Target, the hydrogenase isoenzymes formation protein HypC from Pseudomonadota: MCLAIPAKVVAIDELGENATVMLGEVKKEVSLALVDDVSVDDFVLIHVGYALNKVSEEEAEKTLRLFAQAGVTP

Starting binder, a nanobody (VHH) of 118 residues: EVKLVESGGGLVQPGGSLRLSCAASGFTGSVNIMGWYRQTPGKQRDLVADIFAMGNAEYGDSVKGRFTISRDNTKNTVYLQMNSLKPEDTAVYYCAAYDFTTGWNLYWGQGTQVTVSS

Computed backbone of the complex, before any changes:
């Protein structure tokens, strides 16, 4: 089962092609090829190295709450 | 070491009130979500209320309008004001804290008994 994980955008490269996101305290680089209009401080759903879409902070935390309740990790 | 310390449980008559408190320690900064769950013997834990760091709250259907959750982010402390208590509210109440700094961790307190009977 593949899960989409919400993460906060903390940086976007000069060309707008990749973003650095925070997953907890861990930074990961993801591609923005599948999503438009992403800015620093947005939350995005991450799947297999790609950002899929933007989500609100509240929705991101609700999703992470579900992962915590289920004991699921990426 | 993370610790959740609950207080405020006890015995109360139907229609009465109790206020539960839970202090969380061992976290760096504000905990993402704090809440209360309750459990009766032989059943799973059910959500009573959650509250986010921004202050928005969610409630279980059976407690809406009677219970109010609040939090003090500077102390990482969550409160549950329980009004109009009914015998069906009798349960062990557990404090919960969700911390997303290193993944998505869920921590539990030891539980405090609430008993509503005449």
């Amino acid at each position: 089962m593949c899960l989409a994980i919400p993460a906060k955008v903390v940086a976007i490269d000069e060309l707008g092609e990749n973003a650095t996101v925070m997953l907890g305290e861990v930074k990961k680089e993801v591609s923005l090829a599948l999503v438009d209009d992403v800015s620093v401080d947005d939350f995005v759903l991450i799947h297999v190295g790609y950002a899929l879409n933007k989500v609100s902070e509240e929705e991101a935390e609700k999703t992470l709450r579900l992962f915590a309740q289920a004991g699921v990790t990426p | 070491e993370v610790k959740l310390v609950e207080s405020g449980g006890g015995l109360v008559q139907p229609g009465g009130s109790l206020r539960l408190s839970c202090a969380a320690s061992g976290f760096t900064g504000s905990v993402n979500i704090m809440g209360w769950y309750r459990q009766t013997p032989g059943k799973q834990r059910d959500l009573v209320a959650d509250i986010f760091a921004m202050g928005n709250a969610e409630y279980g259907d059976s407690v809406k309008g009677r219970f109010t959750i609040s939090r003090d982010n500077t102390k990482n402390t969550v409160y549950l004001q329980m009004n109009s208590l009914k015998p069906e509210d009798t349960a062990v109440y557990y404090c919960a804290a969700y911390d997303f700094t290193t993944g998505w961790n869920l921590y539990w307190g030891q539980g405090t008994q609430v008993t509503v009977s005449s």

The site centred on a helical stretch of HypC, running from the charged E57, E58, E61 and K62 through L64, R65, F67, A68 and Q69. Beside it lay the target's strand residues I5 and L23 and loop residues G24, E25, V72, T73 and P74. Numbering is sequential along each chain and follows no antibody scheme. All structures and binding outcomes here were computed, and none was measured. Each variant was made from, and compared with, the best design at that point, called the parent.

If tested, Y98E in the binder's CDR3 should come out far behind the parent. Y98 had rested against target R65, A68 and Q69 and hydrogen-bonded to Q69. Glutamate might have paired with R65, but the variant could not be placed reliably on the target. A short, charged side chain was probably a poor substitute for the broad face of the ring.

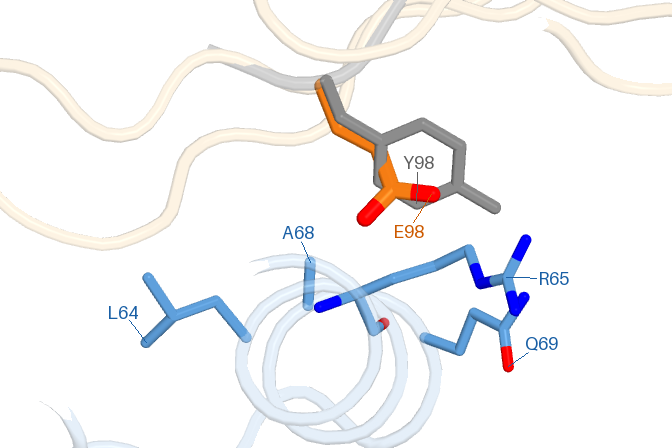
Y98E laid onto the parent's pose, with the old side chain in gray, the new one in orange and target L64, R65, A68 and Q69 in blue. In every panel, a dashed line is a polar contact in that particular model; only those that persist from model to model count as bonds in the text.

Benchmarked against the parent, the CDR3 variant G103S ranked lower for predicted binding. G103 had only grazed target G24, yet with serine the binding pose became uncertain. So faint a contact did not explain the loss, which may instead have reflected the loop's need for a backbone shape that glycine adopts easily.

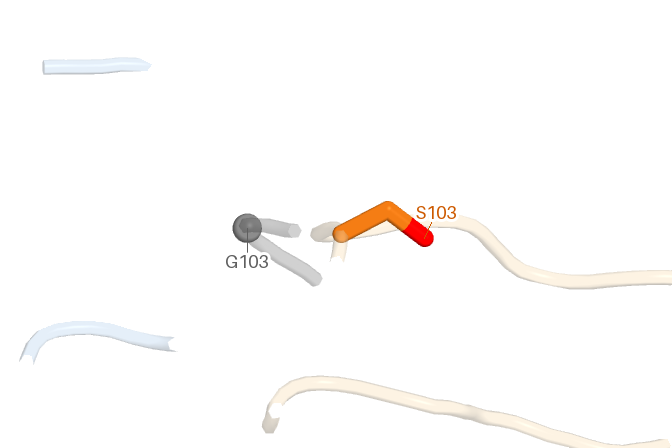
G103S laid onto the parent's pose, with no target residue near enough to draw.

D50E lengthened an acidic side chain in the binder's CDR2, and predicted affinity rose. Both aspartate and glutamate formed a salt bridge with target R65, while binder L106 lost its contact with target A68. The extra methylene may have let the carboxylate meet the arginine with less strain, although the contacts alone showed no gain. D50E was carried forward.

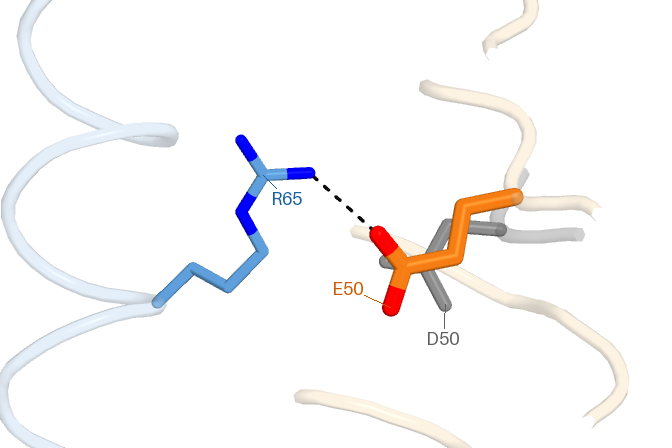
D50E with target R65.

The binder with W104L in CDR3 was a far weaker predicted hit than the parent. W104 had covered a largely nonpolar patch made of target I5, L64, F67, A68, V72, T73 and P74. With leucine, no dependable pose emerged. Since leucine is also hydrophobic, the result suggested that the size and flat shape of the indole mattered.

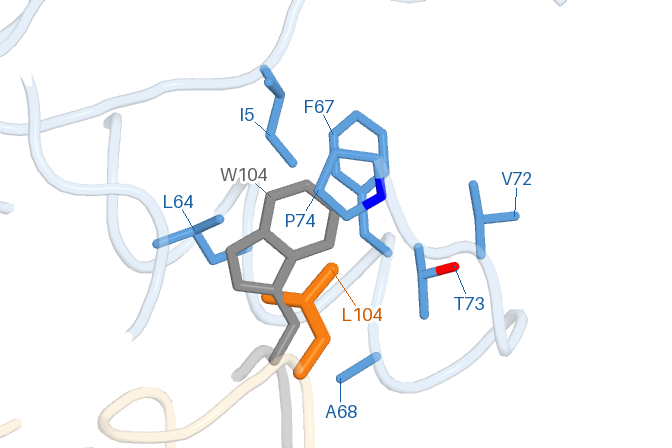
W104L with target I5, L64, F67, A68, V72, T73 and P74.

With N32D in CDR1, the binder's modelled association with the target seemed to deteriorate sharply. N32 had lain against target E61 and hydrogen-bonded to it, whereas the variant had no well-defined placement. Aspartate has nearly the same shape, but it lacks the amide donor and would set a negative charge beside E61, a likely source of repulsion.

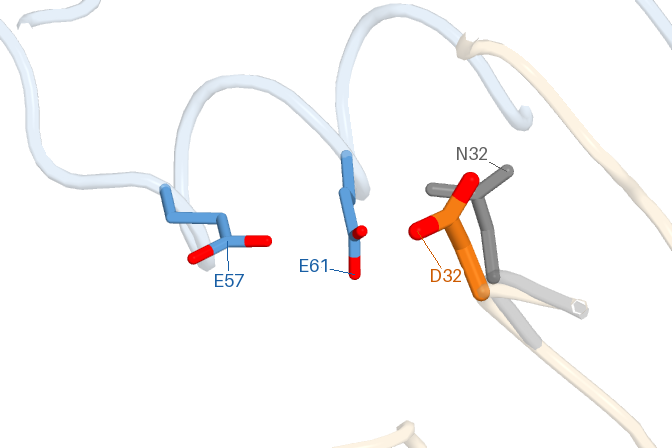
N32D laid onto the parent's pose, beside target E57 and E61.

Put to the test, A53S in CDR2 would be expected to finish ahead of the parent. A53 had made no consistent contact with the target. Serine hydrogen-bonded to target E57 and E61, with a backbone hydrogen bond to E61 as well, and binder N56 gained packing against target E58. A small, neutral donor appeared well suited to this acidic end of the helix. The parent became D50E/A53S.

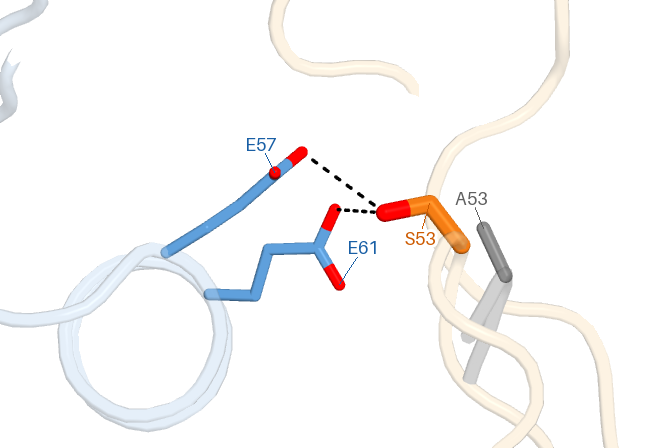
A53S with target E57 and E61.

Set against this new parent, G103S ranked far lower for computed binding. Binder G103 now brushed target G24, E25 and P74, and serine again left the complex without a trustworthy pose. Seeing a loss in both backgrounds suggested a problem local to CDR3, one that the CDR2 mutations did not relieve.

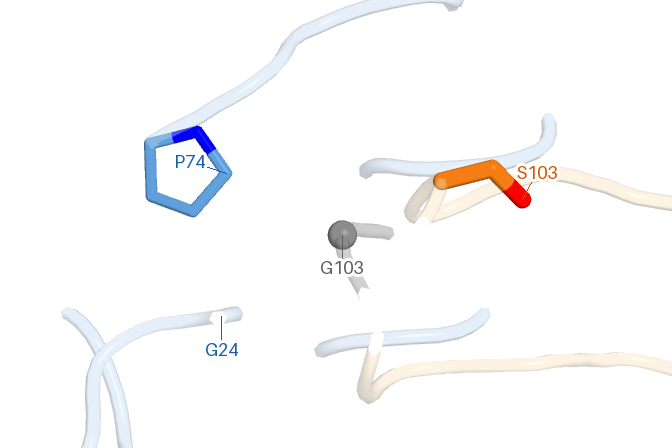
G103S with target G24 and P74.

N56Y put an aromatic ring into the binder's CDR2, and predicted affinity held about steady. N56 had touched target E58 and hydrogen-bonded to it. Tyrosine gave up that bond and lay against target E58 and K62, while the binder's own E58 lost its salt bridge to target K62. The added packing may have roughly offset the lost polar contacts. The mutation was not kept.

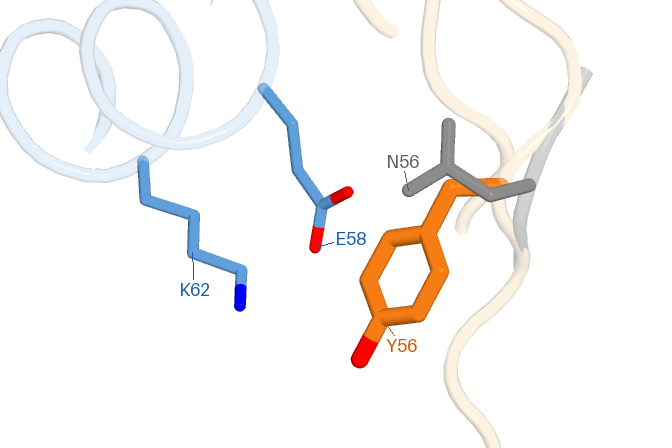
N56Y with target E58 and K62.

The binder carrying W104R was predicted to be a much weaker hit than the parent. The tryptophan's patch on the target by now also included L23, but arginine held no lasting contact there or elsewhere, and binder T102 lost its packing against target E25. Arginine is long, but its charged tip is costly to bury, which probably made it a poor match for this nonpolar surface.

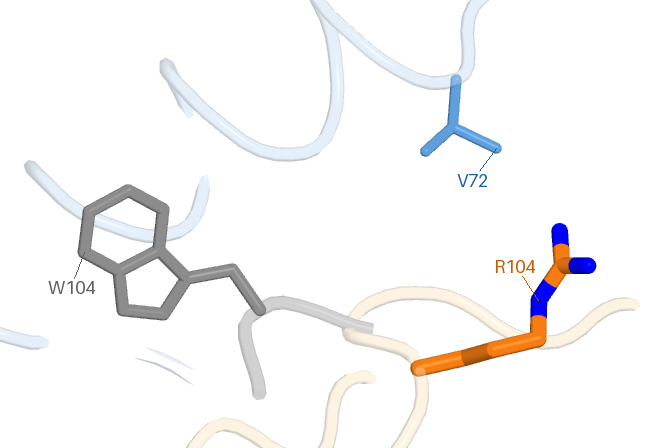
W104R near target V72, with the parent laid onto the variant's pose.

With W104I, the predicted association appeared to weaken greatly. Isoleucine still met target L64, F67, A68 and P74, but no longer reached I5, L23, V72 or T73. Packing was also lost between binder N56 and target E58, and between binder F100 and target R65. The smaller side chain apparently covered the helical part of the patch but too little of the strands and loop around it.

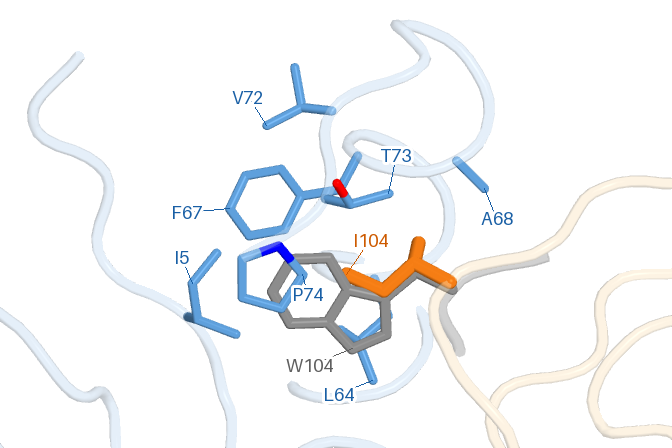
W104I with target I5, L64, F67, A68, V72, T73 and P74.

If W104L were tested on the D50E/A53S background, it should trail the parent by a wide margin. This time leucine could be placed, and it kept the same reduced set of target partners as isoleucine. Binder T101 gained a backbone-to-backbone hydrogen bond with target E25, while binder F100 lost contact with target R65. Neither branching pattern replaced tryptophan, which pointed to the reach of the ring system as the important property.

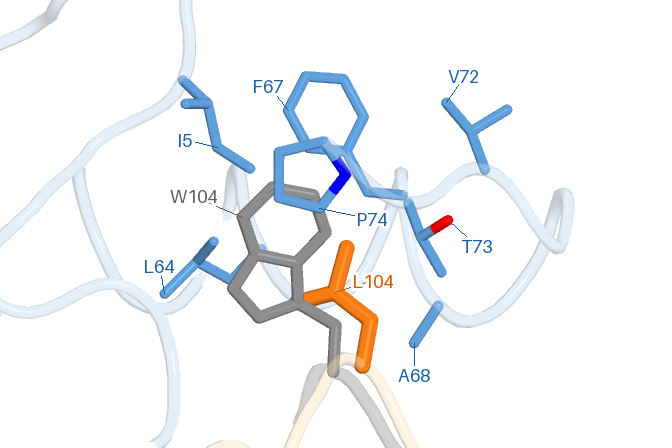
W104L on the D50E/A53S background, with target I5, L64, F67, A68, V72, T73 and P74.

Compared with the parent, the G103I variant ranked far lower for predicted binding. In place of glycine's glancing contacts with target G24, E25 and P74, there was no reliable complex to inspect. A small polar residue and a bulky nonpolar one had now both fared poorly. Any side chain here might crowd or reshape the turn that presents binder W104.

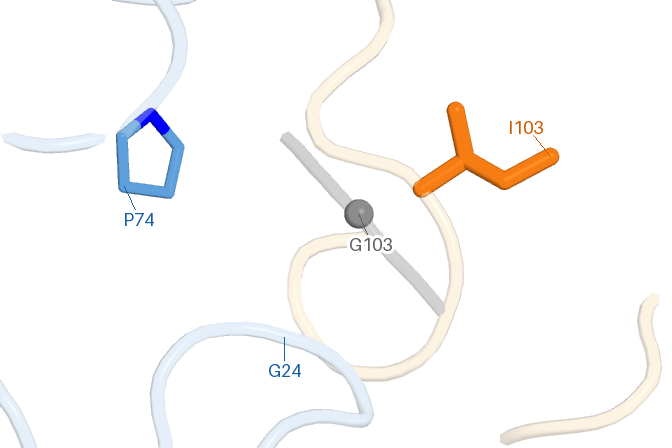
G103I with target G24 and P74.

N32R brought a positive charge into the binder's CDR1, and computed affinity fell. Arginine formed a salt bridge with target E57 and leaned on E61, but the asparagine's hydrogen bond to E61 was gone. Binder F52 also lost packing against target E61, as did binder F100 against target R65. Together with N32D, this suggested that a compact, neutral donor fitted better than either charge, even a complementary one.

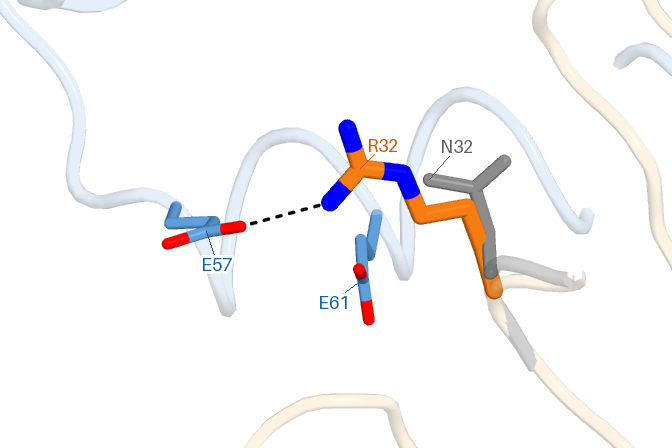
N32R with target E57 and E61.

The binder with Y98R came out as a far weaker predicted hit than the parent. Tyrosine had still spanned target R65, A68 and Q69, hydrogen-bonding to Q69, and the arginine variant gave no credible pose. Repulsion from R65 may have contributed, but glutamate had also done badly here. Loss of the ring and its hydroxyl was the simpler explanation for both.

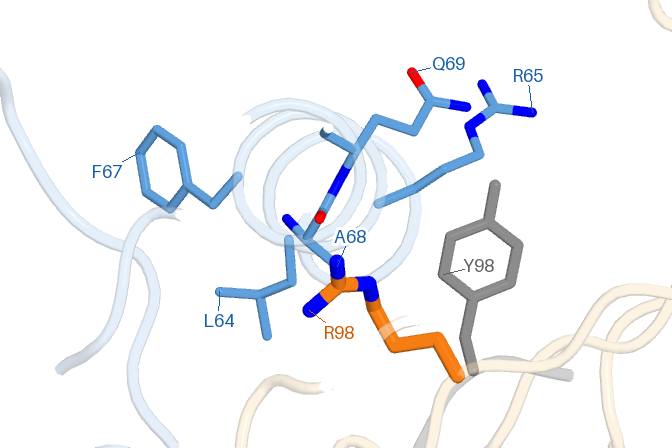
Y98R laid onto the parent's pose, beside target L64, R65, F67, A68 and Q69.

With T102Y in CDR3, the modelled association seemed to worsen. Threonine had sat against target E25, and tyrosine did the same, so the larger ring found no new partner. The contacts did not account for the decline.

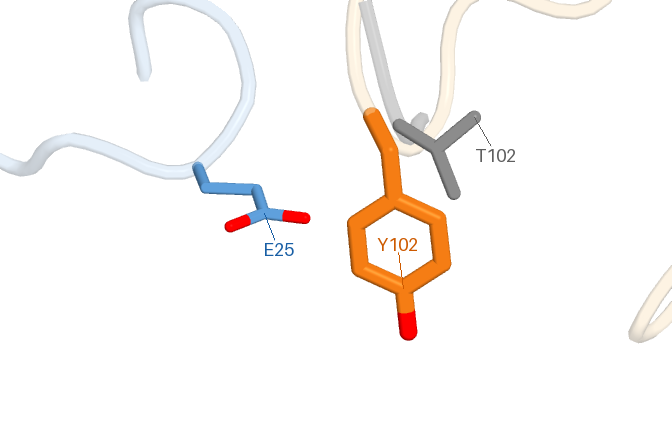
T102Y with target E25.

In a test, T102M would be expected to fall far behind the parent. Methionine also kept the contact with target E25, again leaving no visible cause. The short, branched threonine may have supported the shape of CDR3 better than either replacement. Bulk alone was an unlikely reason, because the larger tyrosine had cost less.

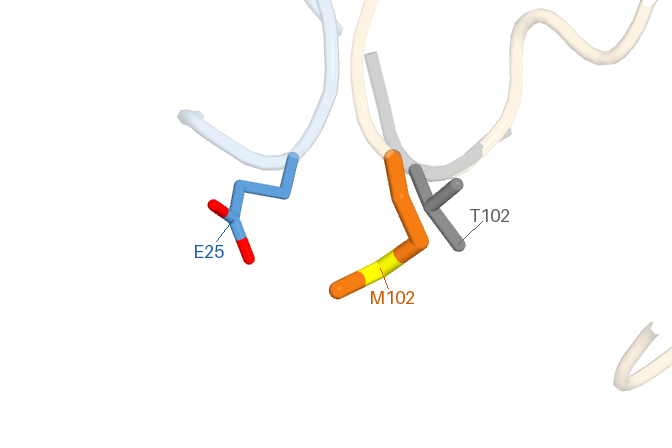
T102M with target E25.

Benchmarked against the parent, the CDR2 variant M54N ranked higher for predicted binding. M54 had rested on target E57, whereas asparagine hydrogen-bonded to target E58. Binder F52 gained packing against that same glutamate, and binder N56 lost it. As with A53S, a neutral donor seemed to suit the acidic surface better than a nonpolar side chain. M54N joined the parent.

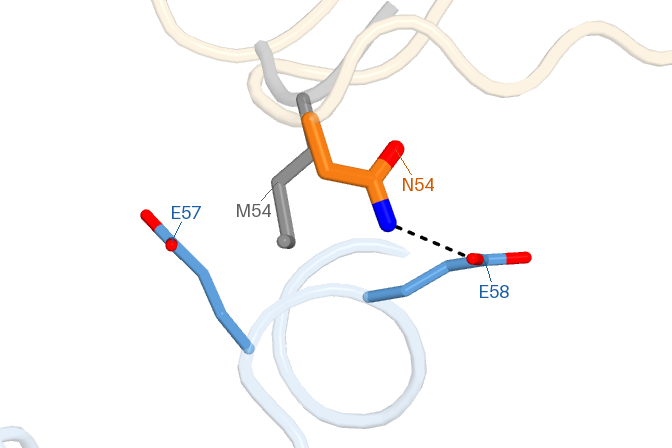
M54N with target E57 and E58.

V31P placed a proline in the binder's CDR1, and predicted affinity stayed about level. Neither valine nor proline made a persistent contact with the target. The position appeared to tolerate a more constrained backbone without benefiting from it, and the parent kept V31.

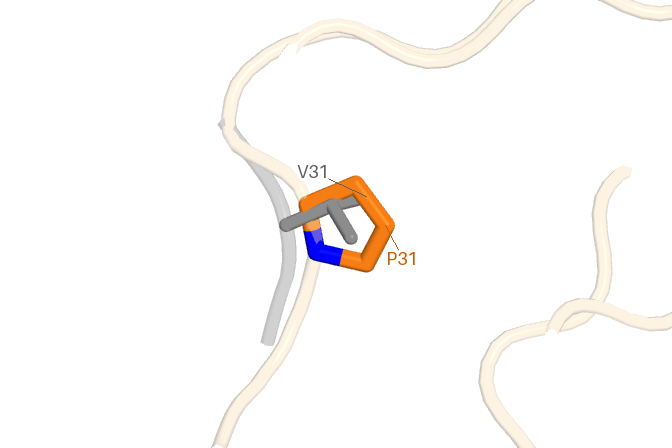
V31P, with no target residue near enough to draw.

The best design overall was D50E/A53S/M54N, which had a confidently modelled interface and ranked far above the starting binder for predicted binding.

Its sequence: EVKLVESGGGLVQPGGSLRLSCAASGFTGSVNIMGWYRQTPGKQRDLVAEIFSNGNAEYGDSVKGRFTISRDNTKNTVYLQMNSLKPEDTAVYYCAAYDFTTGWNLYWGQGTQVTVSS

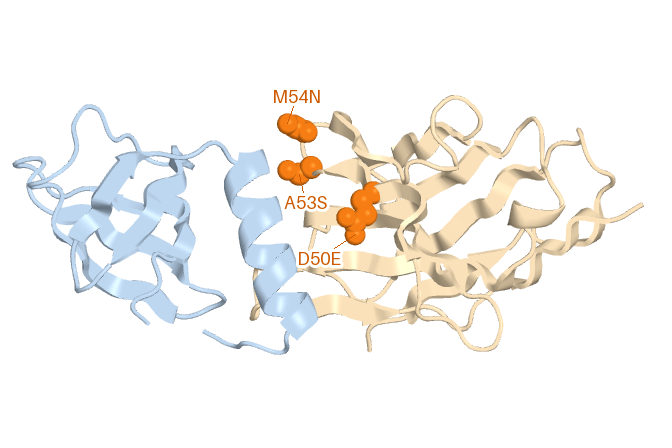
The whole final complex, with the target in pale blue, the binder in pale orange and the side chains of D50E/A53S/M54N as orange spheres.

Taken together, the predictions favored a binder that met the target's nonpolar surface with large aromatic side chains from CDR3. Binder W104 bridged target L64 and F67 on the helix, I5 and L23 on the strands, and the loop from V72 to P74. Binder Y98 covered target R65, A68 and Q69. Smaller aliphatic residues or arginine at 104, and either charge at 98, were heavily disfavored. The same loop did best with glycine at 103 and threonine at 102, possibly because they preserved its shape. Binder I33, Y37, F52, F100 and L106 also contacted the helix, but they were never varied, so their preferences remained open.

At the acidic end of the helix, target E57, E58 and E61, the predictions favored small, neutral hydrogen-bond donors: asparagine at binder 32, serine at 53 and asparagine at 54. Aspartate and arginine at 32 were both choices to avoid. Charge pairing appeared instead opposite the target's basic residues, where glutamate was preferred to aspartate at binder 50 for the bridge to R65, and the binder's unvaried E58 paired with target K62 and R65. Tyrosine at binder 56 and proline at 31 were tolerated, but neither offered a predicted gain.